The target was a bacterial putative pre-16S rRNA nuclease.

Target sequence: MSILSIDFGERRIGLAVSDPFETMALPLPPLERTNRVEDARRIAQTARDRGIRELVMGLPLTLQGERGPAAQKTEAFAELLRAALPEGEIHFVDERMTTAQASKVLIAADLSRKRRKQVIDGMAAALILDTYLARRKRP

Starting nanobody, numbered sequentially along the chain: EVQLVESGGGQVETGGSLRLSCQASGSNFSDYSMAWFRQRPGKEREFVATISSIIGITTYGSSVKGRFTISRDNAKSTVYLQMNSLKPEDTAVYYCYAATPYEPSWGQGTQVTVSS

Co-folded model of the target and the binder:
């Protein structure tokens, strides 16, 4: 069964799904934001269409590990998702780890101009899911 | 739709090395997350290694971690599996796997045989 990851952003919501073996993250087209209730409904419909019941969101904590305004907005949106998809389980991943990993790999990679743009546009949700999948595989 | 052709399989002694290649044909290779799976005699197909499409994050099955390395070359539309310190238990048909959120593809497989 696949897992859906969500990166709740200011202009767009990043999405990615796992393969059926839950081994890798596969980016989806981002969702342009309209309003929070409709955005949650559209994500819930994506999950239902794919038979997904396990969701992962990035939690943008401060460097000190505190729930600042961004984390509070993310948690508020998670409540809208729970209402729209009551059968789903929502898990959180600390984005401090994913951001550091992405920065190191992106700097080391010699990507084409087009590929760099694609990475930026779809990167966060796939990294969140990759981080979540990696933690699940370690005993 | 992508088509995958594996190569580099063969017979090798215990402790030896092999490098598998998977050549992809079709468009948008860099959009695919790539993986290797294997099927040992009498067993179900099992996960070996993945490399993500976005930033090249890799993961490995516990039985191969530290011995196998997955890599990709997007310019050549190719994914590789470097297999070191091979054991008889690594004898299997190795399959290349490519996935997007919409349609996965499998290669036909390449045989690896590790002799005692």
């Amino acid at each position: 069964m696949s897992i859906l990851s969500i990166d709740f952003g200011e202009r767009r919501i990043g999405l990615a799904v796992s393969d059926p073996f839950e081994t890798m993250a596969l980016p989806l087209p981002p969702l342009e934001r309209t309003n929070r209730v409709e955005d949650a409904r559209r994500i819930a419909q994506t999950a239902r269409d794919r038979g997904i019941r396990e969701l992962v969101m990035g939690l943008p904590l401060t460097l000190q590990g505190e729930r600042g305004p961004a984390a509070q907005k993310t948690e508020a949106f998670a409540e809208l998702l729970r209402a729209a998809l009551p059968e789903g389980e929502i898990h959180f991943v600390d984005e401090r780890m994913t951001t550091a990993q992405a920065s190191k790999v992106l700097i080391a990679a010699d990507l084409s101009r087009k590929r760099r743009k694609q990475v930026i546009d779809g990167m966060a949700a796939a990294l969140i899911l990759d981080t979540y999948l990696a933690r699940r595989k370690r005993p | 739709e992508v088509q995958l052709v594996e190569s580099g399989g063969g017979q090798v002694e215990t402790g030896g090395s092999l490098r598998l290649s998977c050549q992809a044909s079709g468009s948008n290779f860099s959009d695919y997350s790539m993986a290797w799976f294997r099927q040992r005699p009498g067993k179900e197909r099992e996960f070996v290694a993945t490399i993500s499409s976005i930033i090249g994050i890799t993961t490995y099955g516990s039985s191969v971690k530290g011995r196998f390395t997955i890599s990709r070359d997007n310019a050549k539309s190719t994914v590789y599996l470097q297999m070191n310190s091979l054991k008889p238990e690594d004898t299997a048909v190795y399959y290349c796997y490519a996935a997007t959120p919409y349609e996965p593809s499998w290669g036909q497989g390449t045989q690896v045989t590790v002799s005692s």

All structures and binding effects here were computed rather than measured, so read each as a prediction.

The first variant, T50H in the binder's CDR2, had lower predicted affinity than the starting design. It exchanged a small hydroxyl side chain for an imidazole ring. Neither design could be placed reliably on the target, so contacts did not explain the result, and the start remained the running best.

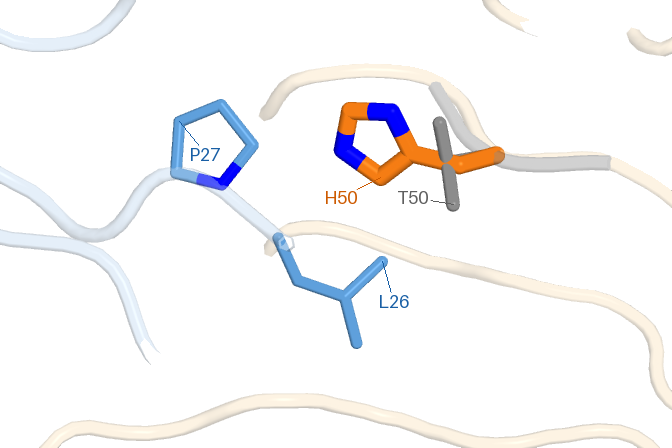
T50H near target Leu26 and Pro27, with the old binder laid onto the new pose, the old side chain gray, the new one orange and target residues blue. These views use one predicted model apiece and draw its polar contacts as dashes; some don't hold up in repeat predictions, and the text doesn't count them.

Pairing A35S in CDR1 with S53D in CDR2 gave a poorer predicted binder than the start. The replacements added a hydroxyl and a negative charge, but no dependable binding geometry emerged, and their effects could not be separated.

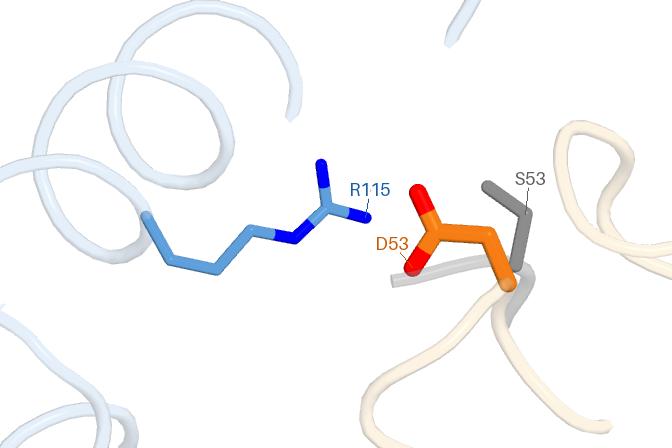
S53D and target Arg115, with the old binder superimposed on the new pose.

With S33Q, predicted affinity was lower. Glutamine gave this CDR1 position a longer polar side chain, although what it might reach on the target remained uncertain.

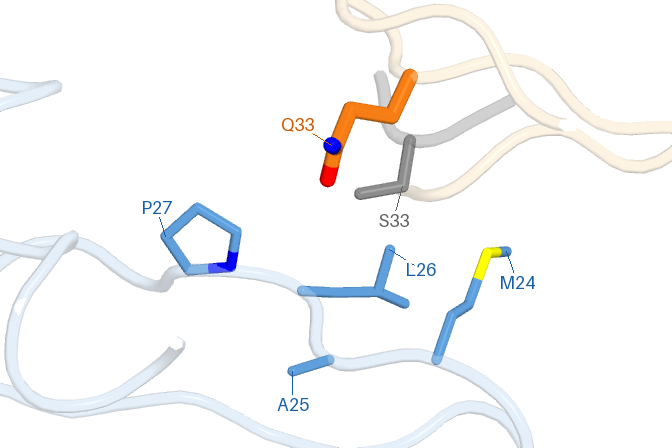
S33Q with target Met24, Ala25, Leu26 and Pro27.

The variant combining T50N in CDR2 and Y97L in CDR3 was a poorer predicted binder. It gained an amide at one site and lost an aromatic ring and its hydroxyl at the other. Its placement was too doubtful to suggest a cause.

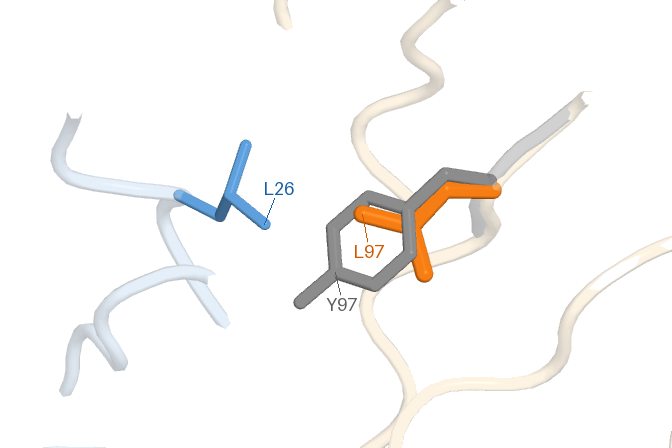
Y97L and target Leu26, with the old binder overlaid on the new pose.

T59I lowered predicted affinity. Isoleucine kept threonine's branched shape while making this CDR2 site nonpolar, and the binder still had no well-defined position on the target.

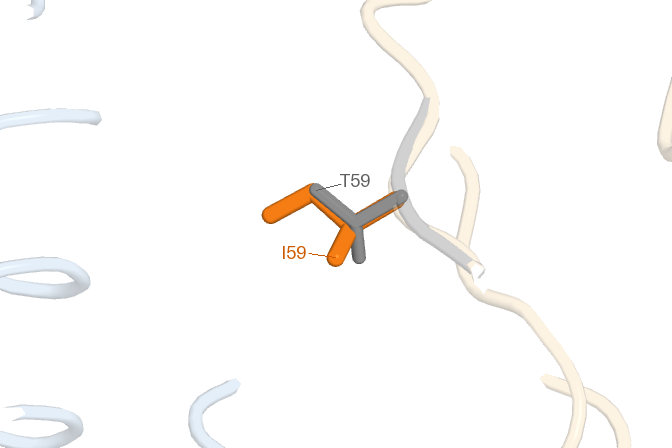
T59I, with the old binder laid onto the new pose and no target residue close enough to draw.

Together, S52G and I54V made a poorer predicted binder. Both trimmed CDR2 side chains, and glycine generally loosens a backbone, but there were no trustworthy contacts to link either change to the outcome.

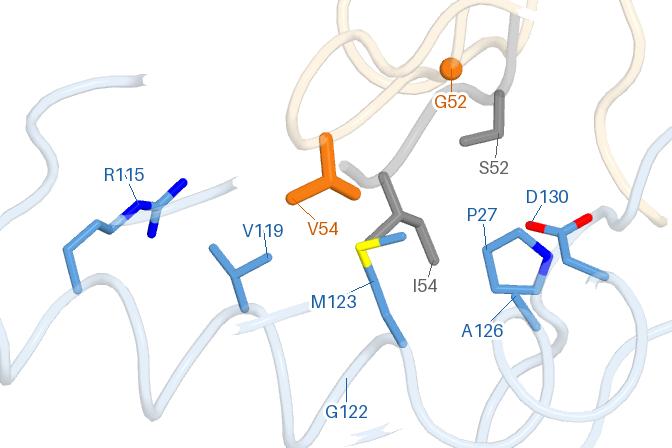
S52G and I54V with target residues including Pro27, Val119, Met123 and Ala126.

S53A left predicted affinity about the same. Removing the hydroxyl gave a CDR2 alanine that made no consistent contact with the target, suggesting that the hydroxyl had contributed little. The starting design stayed the running best.

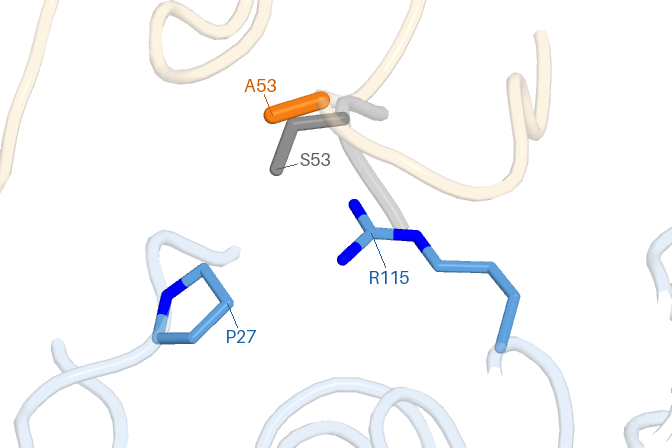
S53A with target Pro27 and Arg115.

For S33T in CDR1 combined with P101A in CDR3, predicted affinity was lower. The pair added a methyl group to one loop and removed proline's backbone constraint from the other. The modeled complex was too uncertain to show which mattered.

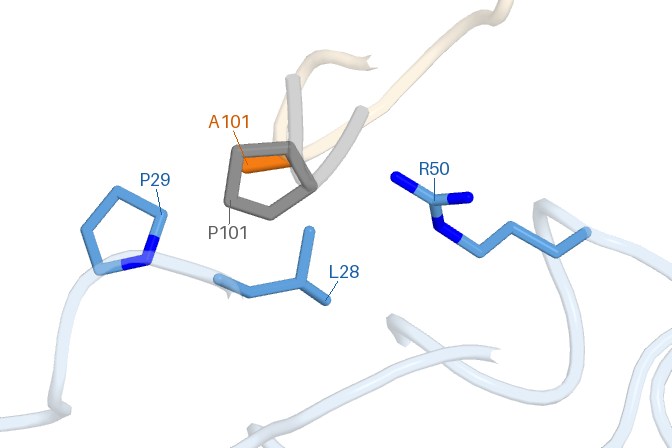
P101A with target Leu28, Pro29 and Arg50, the old binder superimposed on the new pose.

T100D produced a poorer predicted binder. It put a short, negatively charged side chain into CDR3, with no reliable indication of a partner on the target.

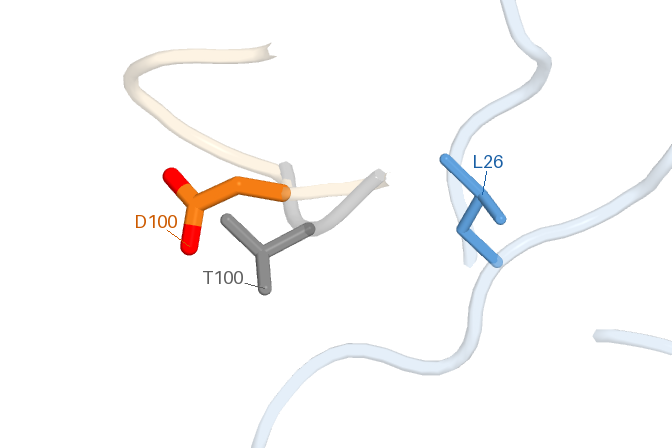
T100D with target Leu26.

T100E, at the same position, also lowered predicted affinity. Glutamate carried the charge one carbon farther out. The two results hinted that an acid was unwelcome here, though neither variant had a settled orientation to show why.

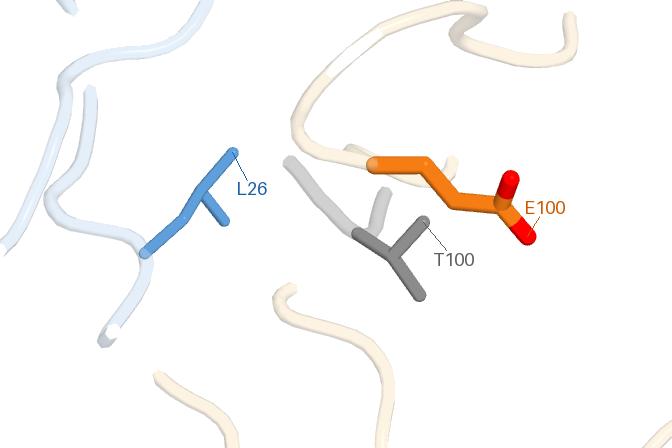
T100E with target Leu26.

Combining I54L in CDR2 with T100H in CDR3 yielded a poorer predicted binder. Leucine rearranged isoleucine's branching without adding size, while histidine introduced a ring. How this variant met the target was unresolved.

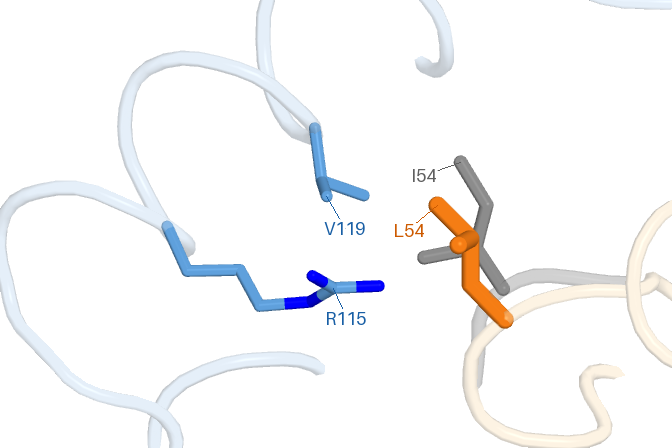
I54L with target Arg115 and Val119, the old binder overlaid on the new pose.

When S33Y in CDR1 accompanied T59N in CDR2, predicted affinity was lower. Adding a large aromatic group and an amide at these sites did not establish a credible interface, leaving the decline unexplained.

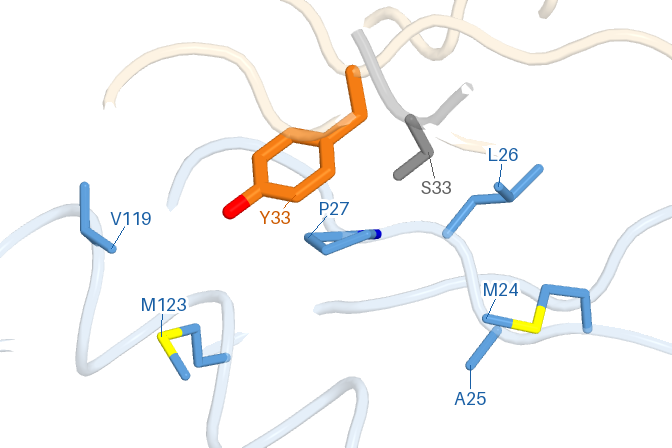
S33Y with target residues including Met24, Leu26, Pro27 and Met123.

The variant carrying S30D in CDR1 and I54K in CDR2 was a poorer predicted binder. Both replacements introduced charge, one at the expense of a hydrophobic side chain, but no salt bridge could be assigned with confidence.

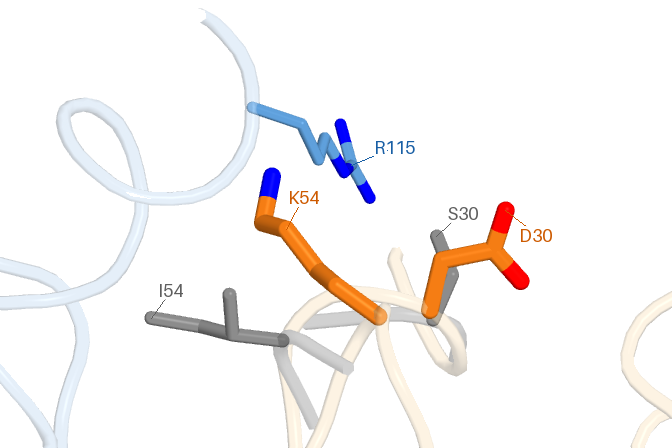
S30D and I54K with target Arg115, the old binder laid onto the new pose.

S33T with S53T gave lower predicted affinity. Each kept a hydroxyl and added a methyl group, in CDR1 and CDR2 respectively, and the contacts were again too uncertain to interpret. No replacement had been carried forward.

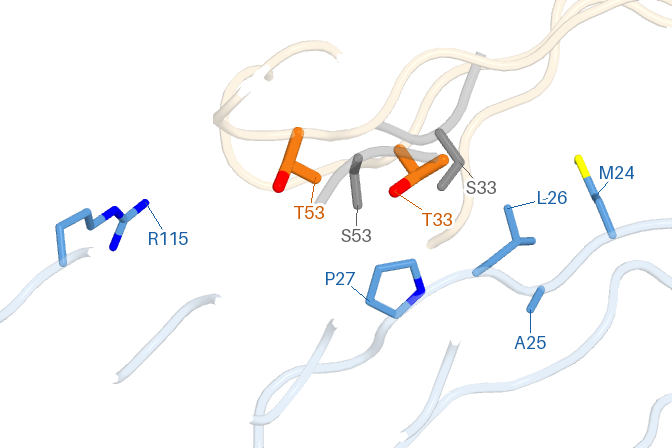
S33T and S53T with target Met24, Ala25, Leu26, Pro27 and Arg115.

With D31N in CDR1 and I54W in CDR2, predicted affinity was higher than for the start, and this variant became the running best. Where the start had no reliable placement, the binder's Trp54 now lay against target Pro27 and the helix residues Met123, Ala126 and Leu127. It also formed a hydrogen bond to the backbone of target Ala25. The binder's Asn31 made no persistent contact.

Tryptophan offers a broad nonpolar face and a ring NH, which plausibly suited a hydrophobic patch beside an available backbone group. Isoleucine, valine, leucine and lysine, the other residues tried there, lack that combination. The contacts therefore pointed to Trp54, but no variant isolated it, and both replacements were carried forward.

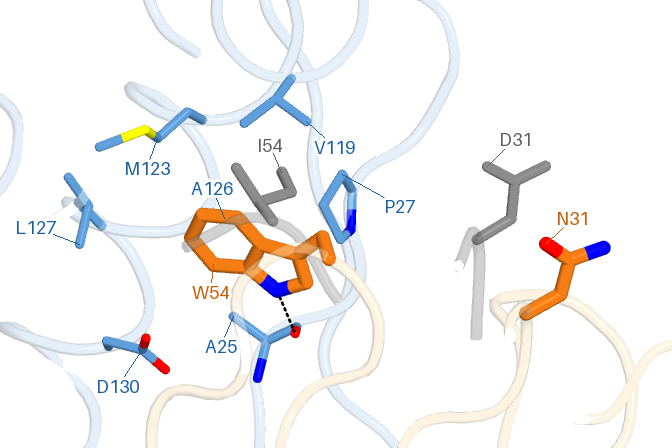
D31N and I54W with target residues including Ala25, Pro27, Met123, Ala126 and Leu127.

Adding P104F in CDR3 made a far better predicted binder than the running best. Proline at this position had no steady partner, whereas phenylalanine rested against Pro20 and Phe21 in a target loop. Aromatic rings pack well against both proline and other aromatics, so covering this nonpolar surface probably drove the gain, although freeing the backbone from proline may also have helped. Elsewhere, the binder's Tyr102 lost its packing against target Arg50, apparently an affordable loss. P104F joined D31N and I54W in the new running best.

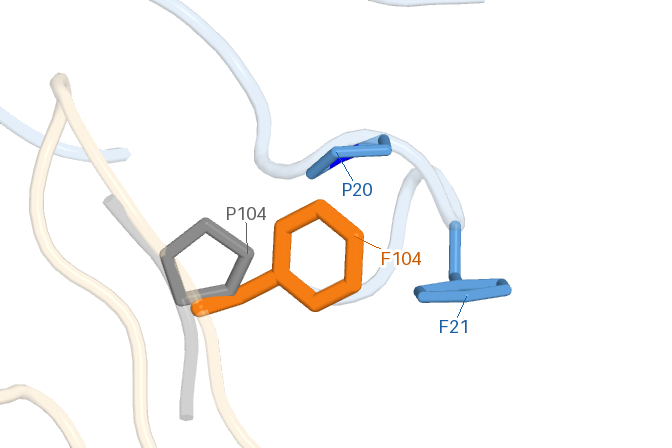
P104F with target Pro20 and Phe21.

After Y102W in CDR3, predicted affinity was essentially unchanged. Tyrosine had packed against target Leu28, and the larger tryptophan reached both Leu28 and Pro29. The binder's Ala99 also gained packing against target Leu26. The added contacts did not explain the flat outcome, a reminder that touching more of a target need not improve a prediction. The running best kept Tyr102.

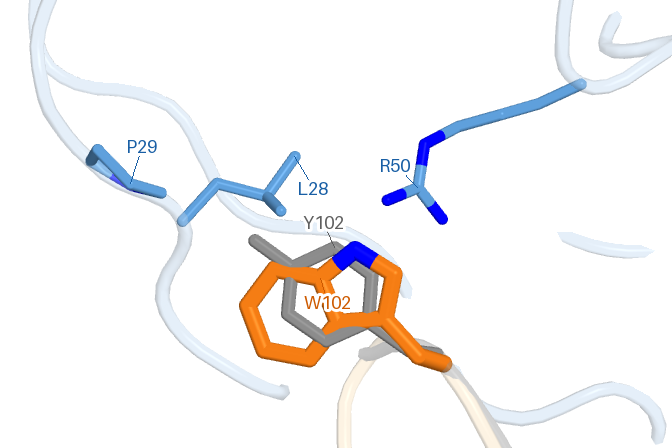
Y102W with target Leu28, Pro29 and Arg50.

The combination of I55A in CDR2 and A99G in CDR3 had higher predicted affinity and became the running best. The binder's Ile55 had contacted the target helix residues Val105 and Met123, while alanine retained only Val105. Its Ala99 had grazed target Asp19 and Leu26, and glycine instead brushed Met24 and Leu26. Meanwhile, the binder's Phe104 gained packing against target Asp19 and Leu26.

Smaller residues may have allowed the loops to settle more snugly, improving the fit of a large side chain elsewhere. Because the replacements came together, neither could be credited alone.

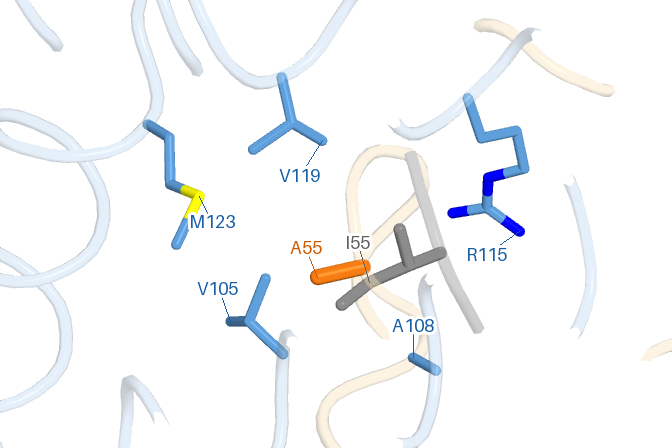
I55A with target Val105, Ala108, Arg115, Val119 and Met123.

The best design overall carried D31N, I54W, I55A, A99G and P104F. It was a far better predicted binder than the start, with a confidently modeled interface.

Final sequence: EVQLVESGGGQVETGGSLRLSCQASGSNFSNYSMAWFRQRPGKEREFVATISSWAGITTYGSSVKGRFTISRDNAKSTVYLQMNSLKPEDTAVYYCYAGTPYEFSWGQGTQVTVSS

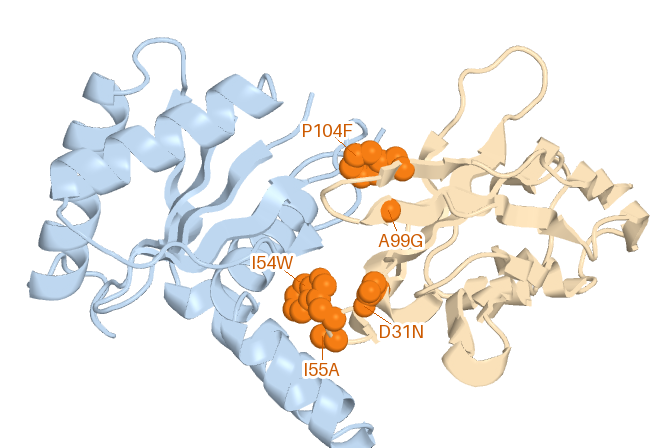
The whole final complex, with the target pale blue, the binder pale orange and side chains that differ from the start as orange spheres.

Against this target, the predictions favored aromatic side chains spread over a largely nonpolar surface, supported by hydrogen bonds. In CDR2, that meant tryptophan at position 54, reaching the target's Ala25 backbone, Pro27 and the helix around Met123. Beside it, the binder's small Ala55 and hydrophobic Ile57 met target Val105. In CDR3, phenylalanine at position 104 gave the clearest gain from a single replacement and ended up against target Asp19, Pro20 and Leu26.

Retained residues completed the modeled interface. The binder's Tyr97 hydrogen-bonded to target Asp19 and packed against Phe21 and Met24. Its Pro101 lay on target Leu26 and Leu28, with a backbone hydrogen bond to Arg50, while its Tyr102 and Ser33 touched target Leu28 and Met24 respectively. The framework aromatics Phe37, Phe47 and Trp106 together covered target Phe21 and Thr23.

The predictions disfavored acids at binder position 100, glutamine at 33, histidine at 50 and isoleucine at 59, though these were tried only before the interface was well defined. Extra bulk at 102 brought no benefit. The preferred arrangement was large aromatics at 54 and 104, accompanied by small residues at 55 and 99.